User: What is the target, and where does the antibody sit on it?

Advisor: It is a DUF6894 domain-containing protein from an unclassified Mesorhizobium, possibly just one domain of it. The site spans a helix with charged and hydrophobic side chains, plus neighbouring strands and loops. Every structure and binding effect here is a computational prediction, not a measurement.

User: The target sequence is: MNRYFFDVYNSDGQVLDDDGQFFESRDRARAEALRILHDIARDEMPDRDLVKLTVKVRSDGGAQMFEASLILTSGWSA

The starting antibody Fv is: VH: EVQLLESGGGLVQPGGSLRLSCAASGFTSLGPGMSWVRQAPGKGLEWVSAISSKGSLIYYADSVKGRFTISRDNSKNTLYLQMNSLRAEDTAVYYCAKRQLILWYWGQGTLVTVSS VL: DIQMTQSPSSLSASVGDRVTITCRASQSIDFRLNWYQQKPGKAPKLLIYAASNRPSGVPSRFSGSGSGTDFTLTISSLQPEDFATYYCQQDITSYPFTFGQGTKVEIK

A model of the two together, with the target as the first chain:
């Protein structure tokens, strides 16, 4: 098992993960990052014309190993 | 440090009302909302209700729909459960629970007893 | 709703025993399964998250395995403080989530 850190960003700010959590593989850490992103998006997406949410996964040595973003843009047609 | 603290439990007669509170600290606004979970004496855990972090999405278990109202006050970081038309089967310890990123956090619970 | 079924409902064991508890989901939940320990009068305590991971401070004698629908919690050498009720919880989404009915582990 290796430790992974999950930093989360939206248009309002960021939350850096100081604790980190252990996963059996980087594939499981990636899957968890996508679940975190989905959960946050569910709470935020109905309210705005532009939403950008990002999760970044860092390894124990500090290197970023994975990043995913959800971006919603919306507008009335002319 | 992440903390959840419930209050407002007590003894109430059937048909009565009670309002529970859960004070939260150490959580960010990012992530899933909060839930109420209850446990009747000698029984298992039952999810009751949830509200999203922004308050825009609200969910109830069928057993409490129309009788319970979940709400939150983000300026006070507090979750509420208004319980109306209480029945004997609502007797339980009520917990608030939240997932922050990966881990689940629970309060210590508050006891609601509904009896004549 | 995803139904969670635990086996056994209760068991008796001695200090030092290897204990195995199983949990089955009514449909695939991938690896989204948590295990909790609960002692009388206390809130549930998270033991295992994401099927197999231990939070900081949970002893290494607790281990979890499984994916899809079938999951196992193992206590490799039961200690006096491990006599409690254990619950599985699926959280494939953050809400609603559901629990198994619990497994009571008692001293023999």
């Amino acid at each position: 098992m290796n430790r992974y850190f999950f930093d989360v960003y939206n248009s309002d700010g960021q939350v850096l993960d100081d604790d980190g959590q252990f996963f059996e593989s980087r594939d499981r850490a990636r899957a968890e990052a996508l679940r975190i992103l989905h959960d946050i998006a569910r709470d935020e997406m109905p309210d705005r014309d532009l939403v950008k949410l990002t999760v970044k996964v860092r390894s124990d040595g500090g290197a970023q190993m994975f990043e995913a973003s959800l971006i919603l843009t919306s507008g009335w047609s002319a | 440090e992440v903390q959840l603290l419930e209050s407002g439990g007590g003894l109430v007669q059937p048909g009565g009302s009670l309002r529970l509170s859960c004070a939260a600290s150490g959580f960010t606004s990012l992530g899933p909302g909060m839930s109420w979970v209850r446990q009747a004496p000698g029984k298992g855990l039952e999810w009751v209700s949830a509200i999203s972090s922004k308050g825009s999405l609200i969910y109830y278990a069928d057993s409490v729909k129309g009788r319970f109202t979940i709400s939150r006050d983000n300026s006070k970081n507090t979750l509420y459960l208004q319980m109306n038309s209480l029945r004997a089967e609502d007797t339980a310890v009520y917990y608030c629970a939240k997932r922050q990123l990966i881990l689940w956090y629970w309060g210590q619970g508050t006891l609601v007893t509904v009896s004549s | 709703d995803i139904q969670m079924t635990q086996s056994p409902s209760s068991l008796s064991a001695s200090v030092g025993d290897r204990v195995t508890i199983t949990c089955r989901a009514s449909q695939s939940i991938d690896f989204r399964l948590n295990w909790y320990q609960q002692k009388p009068g206390k809130a549930p305590k998270l033991l295992i998250y994401a099927a197999s991971n231990r939070p900081s401070g949970v002893p290494s004698r607790f281990s979890g395995s499984g994916s899809g629908t079938d999951f196992t919690l193992t206590i490799s050498s039961l200690q006096p403080e491990d006599f409690a009720t254990y619950y599985c919880q699926q959280d494939i989404t953050s809400y609603p989530f559901t629990f198994g009915q619990g497994t009571k582990v008692e001293i023999k």

How are residues named?

Advisor: Numbering is sequential along each chain, not by an antibody scheme. Antibody residues are marked heavy or light, and unmarked ones are the target's. Each step is compared with the baseline, the best design so far.

User: The first step is heavy L to K at position 30. Is it a better binder than the baseline?

Advisor: No, it is predicted to be poorer. This CDR-H1 leucine rests against V8, N10, Q14 and V15, whereas the lysine variant cannot be placed reliably. A charge probably suits the two valines badly.

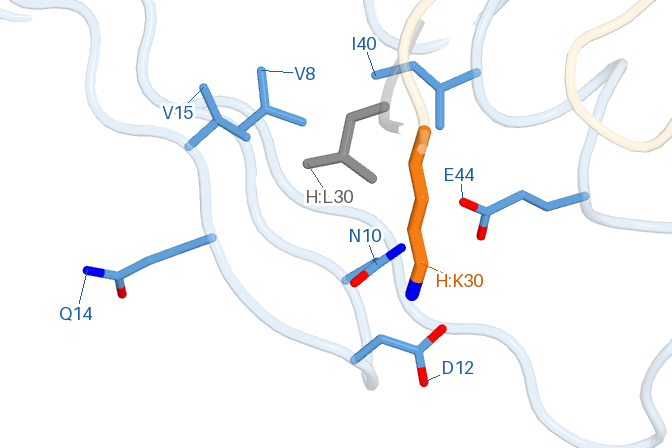
Heavy L to K at position 30, overlaid on the earlier pose near V8, N10, Q14 and V15, with the old side chain gray, the new orange and the target blue. The close-ups each come from a single predicted structure, whose polar contacts are dashed; only those that persist from model to model count as bonds in the text.

User: Categorise heavy T to N at position 28, R to Y at 99 and L to A at 101.

Advisor: Affinity-reducing, by prediction. In the baseline, heavy T28 touches V15, while in CDR-H3 heavy R99 forms a salt bridge with D39 and heavy L101 contacts D17 and I36. The variant's placement is uncertain. Losing a charge pair and hydrophobic bulk could both cost, but the mutations cannot be separated.

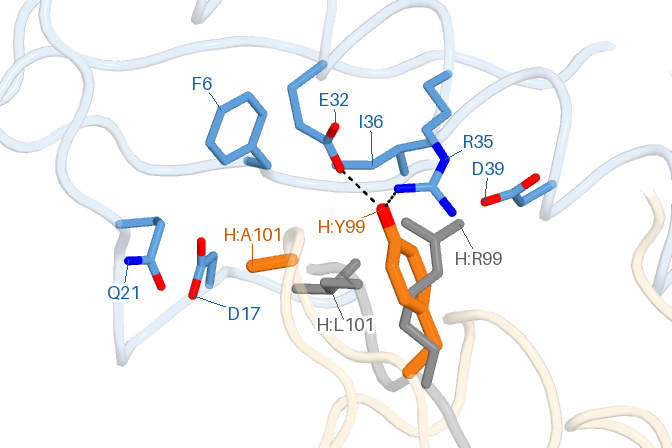
Heavy R to Y at position 99 and L to A at 101, near D17, I36 and D39.

User: Do heavy L to Q at position 57, heavy R to H at 99 and light N to L at 53 compromise recognition?

Advisor: Yes, predicted recognition suffers. Heavy L57 lies against R42 and light N53 against M1, but the variant has no dependable pose to compare. Histidine, short and mostly neutral, may be a poor partner for D39, though any of the three could be responsible.

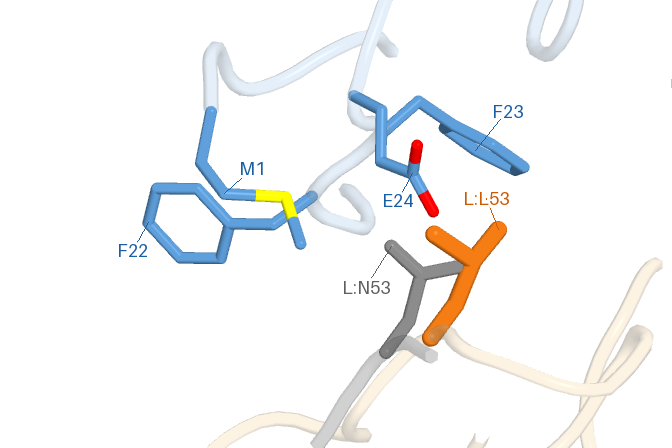
Light N to L at position 53, near M1, F22, F23 and E24.

User: Would heavy S to G at position 53, light R to Y at 32 and light N to S at 53 hurt the grip?

Advisor: No, the modelled grip improves greatly, making this the baseline. In CDR-L1, light R32 pairs with E32 but sits near the like-charged R35. Tyrosine still lies along R35 and hydrogen-bonds to the backbone of A31 and E32, plausibly relieving repulsion. Light S53 trades the M1 contact for packing and a backbone hydrogen bond at F22. Heavy G53 keeps only its backbone bond to D43, while heavy K54 gains a salt bridge to E44. The credit belongs to the set.

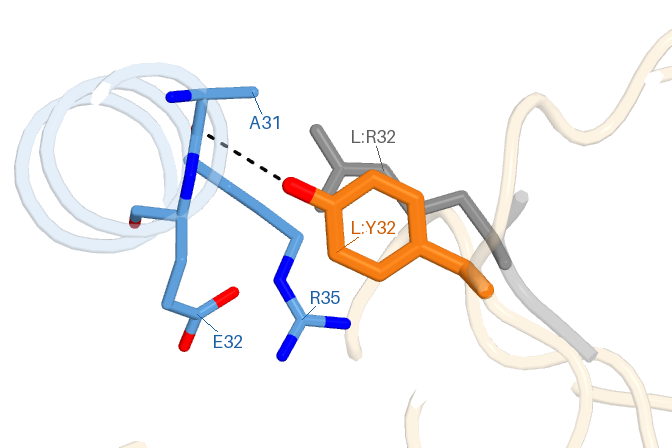
Light R to Y at position 32, beside A31, E32 and R35.

User: Is heavy S to L at position 29 a gain-of-binding mutation?

Advisor: No, it is predicted to lose binding. Neither side chain touches the target consistently. Light Y32 loses its bond to the E32 backbone, but the contacts offer no direct explanation.

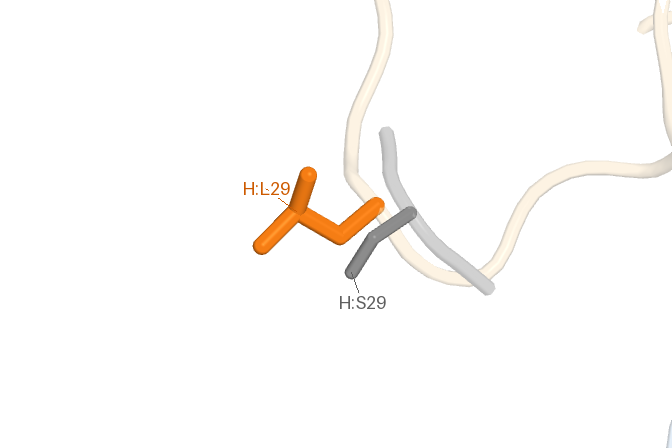
Heavy S to L at position 29, with no target residue close enough to draw.

User: Does light Y to M at position 49 make a better binder?

Advisor: No, a far poorer one in the prediction. This framework tyrosine hydrogen-bonds to the F22 backbone. Methionine contacts Q21 and F23 but has no hydroxyl to offer, and heavy CDR-H2 loses contacts with D43 and E44. Packing apparently cannot replace that polar anchor.

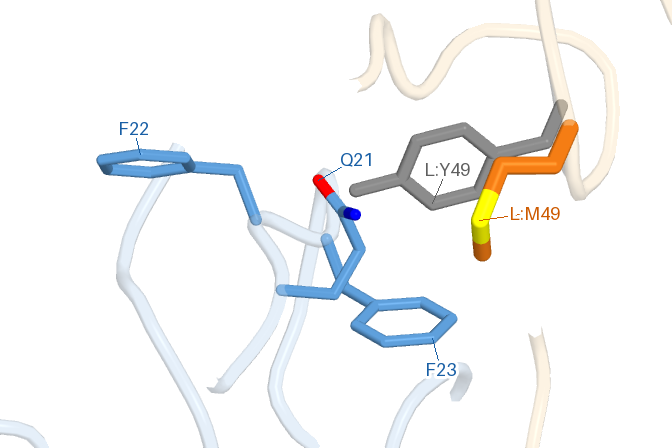
Light Y to M at position 49, beside Q21, F22 and F23.

User: How would you class heavy Y to W at position 59, heavy L to F at 101 and light D to Y at 91?

Advisor: As strongly affinity-reducing, computationally. Heavy Y59 hydrogen-bonds to R42, which tryptophan only grazes. Heavy 101 moves from F6 and D17 to V8, V15, I36 and I40. Light 91, in CDR-L3, keeps its backbone bond to R35 but loses the salt bridge. Several bonds to D43 also disappear. The added hydrophobic contact seems not to repay these polar losses.

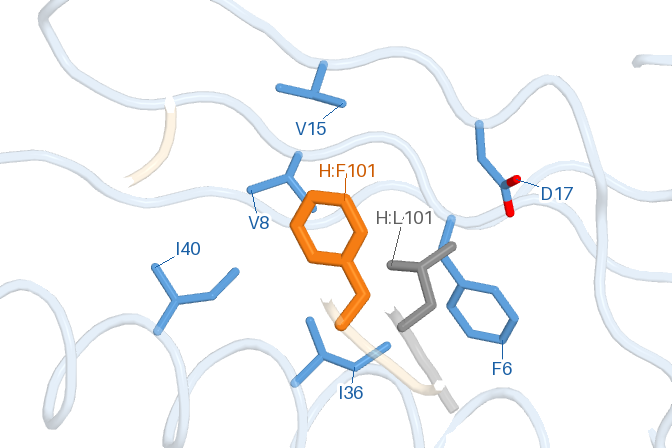
Heavy L to F at position 101, among F6, V8, V15, D17, I36 and I40.

User: Does heavy P to L at position 32 compromise recognition?

Advisor: No, predicted recognition improves, and this becomes the baseline. Proline only brushes D39, whereas leucine reaches I40, a natural hydrophobic partner. Heavy L30 also meets I40, and heavy R99 adds a salt bridge to E32, so the benefit may be partly indirect.

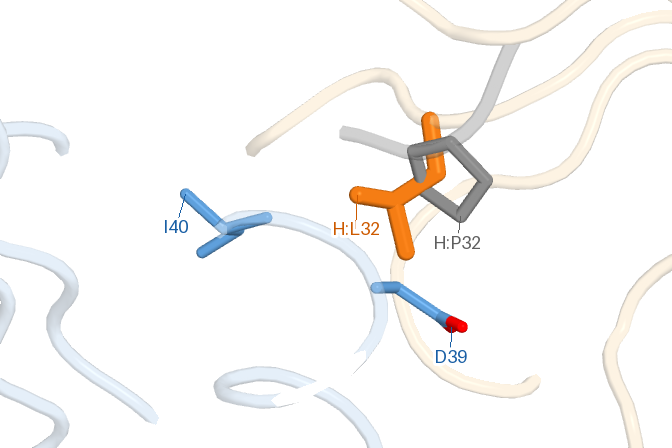
Heavy P to L at position 32, near D39 and I40.

User: Would heavy G to Y at position 33, heavy I to V at 102 and light P to A at 55 weaken the grip?

Advisor: No, binding is expected to hold about steady, and the baseline stays. Heavy 33 goes from no stable contact to skimming D39 and R42. Heavy 102 keeps Q21, F23 and E32 and adds F6, but loses its backbone bond to Q21. Light 55 makes no lasting contact either way.

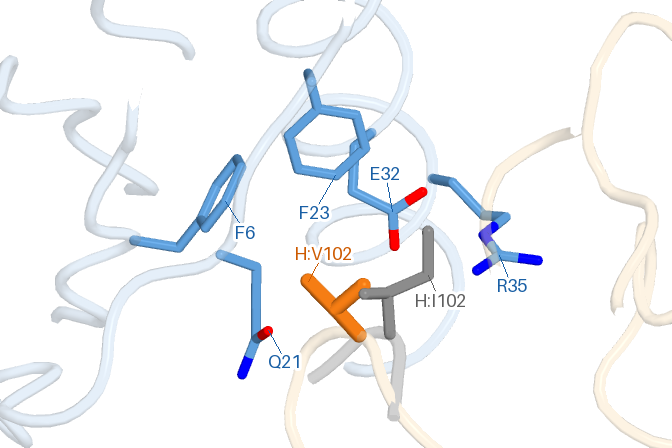
Heavy I to V at position 102, in the triple variant, near F6, Q21, F23 and E32.

User: Does heavy I to V at position 102 gain binding on its own?

Advisor: No, it loses predicted binding. Valine again adds F6 and gives up the bond to Q21, while heavy L101 loses F6 and Q21, and light F31 loses F23. Isoleucine's extra carbon may fill this spot better. The previous step's other mutations seem to offset the cost.

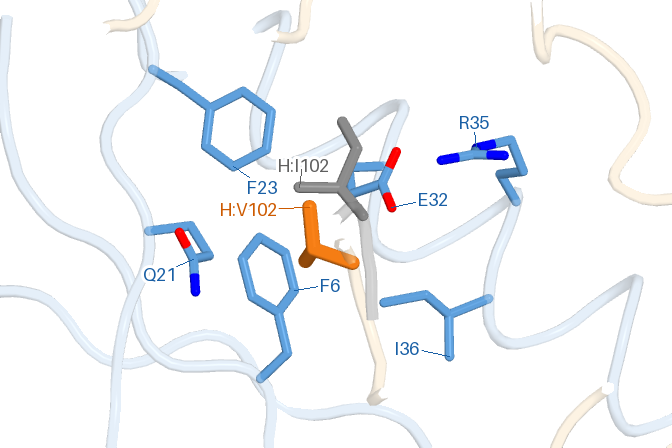
Heavy I to V at position 102 alone, near F6, Q21, F23 and E32.

User: With heavy S to A at position 56 and L to R at 101, is the binder better?

Advisor: Yes, it is predicted to be, and both enter the baseline. Heavy L101 only packs against F6, D17 and Q21. Arginine forms a salt bridge with D17, hydrogen-bonds to the backbone of F6 and V15, and lies along Q21 and I36. A long side chain with a charged tip seems suited to this mixed surface. Heavy A56 swaps serine's side-chain bonds to D43 for packing and keeps the backbone bond. Neither mutation is tested alone.

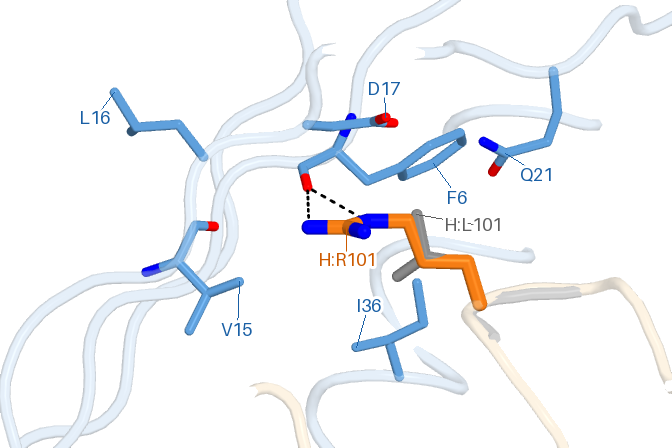
Heavy L to R at position 101, among F6, V15, D17, Q21 and I36.

User: Categorise heavy R to I at position 99.

Advisor: Sharply affinity-reducing, as modelled. Arginine bridges E32 and D39, despite R35 nearby. Isoleucine holds no steady contact, the pose shifts, and heavy R101 loses contacts with F6, V15 and D17. Those salt bridges probably position the loop, which fits the earlier losses involving tyrosine and histidine here.

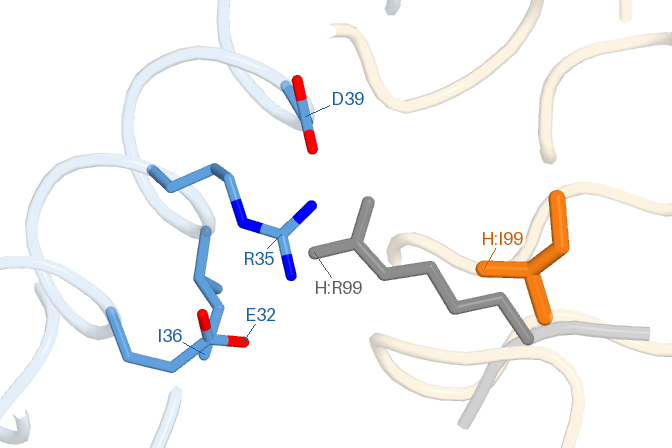
Heavy R to I at position 99, near E32, R35 and D39.

User: Is recognition compromised by heavy R to V at position 101 and I to N at 102?

Advisor: Yes, severely, in the prediction. Valine touches only F6, giving up arginine's salt bridge and hydrogen bonds. Asparagine keeps Q21 and E32 but loses F23, and light D91 loses its salt bridge to R35. Both mutations plausibly contribute.

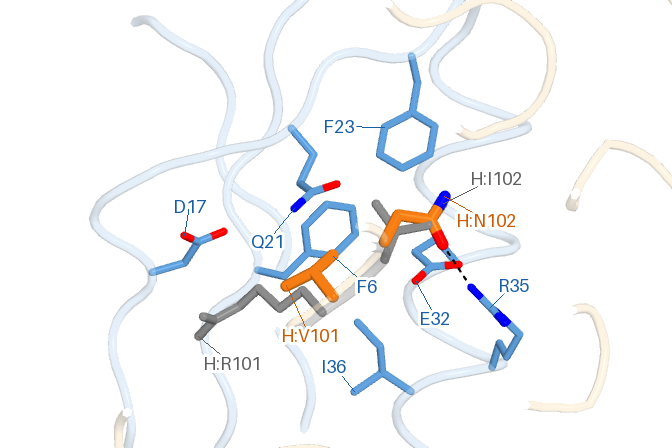
Heavy R to V at position 101 and I to N at 102, near F6, D17, Q21, F23 and E32.

User: Would light A to T at position 50 and T to I at 93 hurt the grip?

Advisor: Yes, computed binding is far weaker. Light 50 keeps its F23 contact and backbone bond to R28, but light 93 loses its backbone bond to R42. Light F31 also loses F23, perhaps crowded by the new threonine, though neither mutation is isolated.

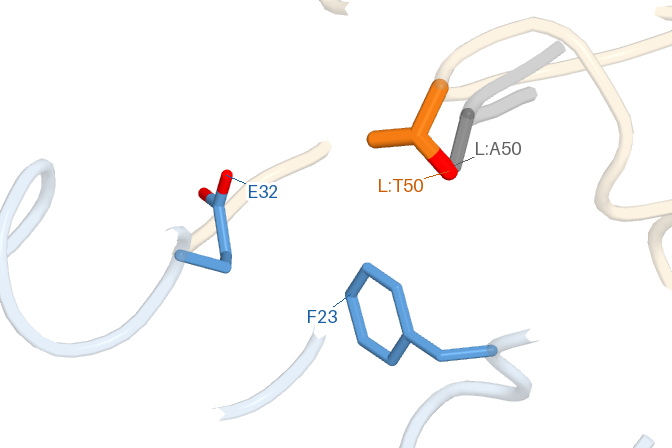
Light A to T at position 50, near F23 and E32.

User: Do heavy G to R at position 53 and I to D at 102 gain binding?

Advisor: No, the predicted loss is large. Heavy R53 keeps the backbone bond to D43 and adds a salt bridge to E44. Heavy D102 pairs with R35, but puts a negative charge against F23 and near E32, where isoleucine simply packs. Heavy R101 also loses its bond to V15. Burial and repulsion may outweigh the new salt bridges.

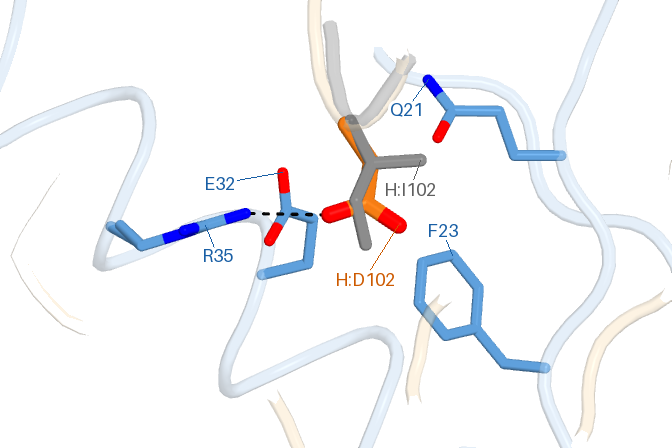
Heavy I to D at position 102, near Q21, F23, E32 and R35.

User: Which design is best overall, and what does this target want?

Advisor: The best carries heavy L32, G53, A56 and R101 with light Y32 and S53, and is predicted to bind far better than the start.

Its sequence is: VH: EVQLLESGGGLVQPGGSLRLSCAASGFTSLGLGMSWVRQAPGKGLEWVSAISGKGALIYYADSVKGRFTISRDNSKNTLYLQMNSLRAEDTAVYYCAKRQRILWYWGQGTLVTVSS VL: DIQMTQSPSSLSASVGDRVTITCRASQSIDFYLNWYQQKPGKAPKLLIYAASSRPSGVPSRFSGSGSGTDFTLTISSLQPEDFATYYCQQDITSYPFTFGQGTKVEIK

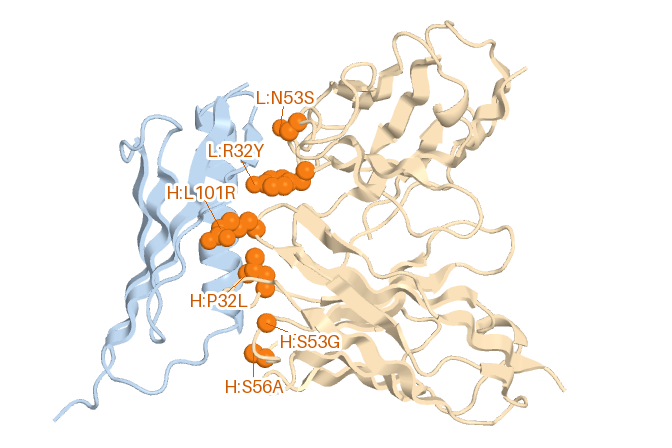
The final complex, with the target pale blue, the binder pale orange and side chains changed from the start as orange spheres.

The predictions favor arginine at heavy 99 for E32 and D39, and at heavy 101 for D17 and nearby backbone. They favor hydrophobic side chains in between and alongside: isoleucine at heavy 102 against F23, leucine at heavy 30 against V8 and V15, and leucine at heavy 32, although its I40 contact is not steady in the final model. Small residues at heavy 53 and 56 accompany backbone bonds to D43. In the light chain, Y49 and S53 bond to the F22 backbone, while Y32 and D91 flank R35.

They disfavor charge at heavy 30 and probably heavy 102, shortening heavy I102, and replacing heavy R99 or light Y49. Extra packing or a new salt bridge is no guarantee of a predicted gain when established polar contacts are lost.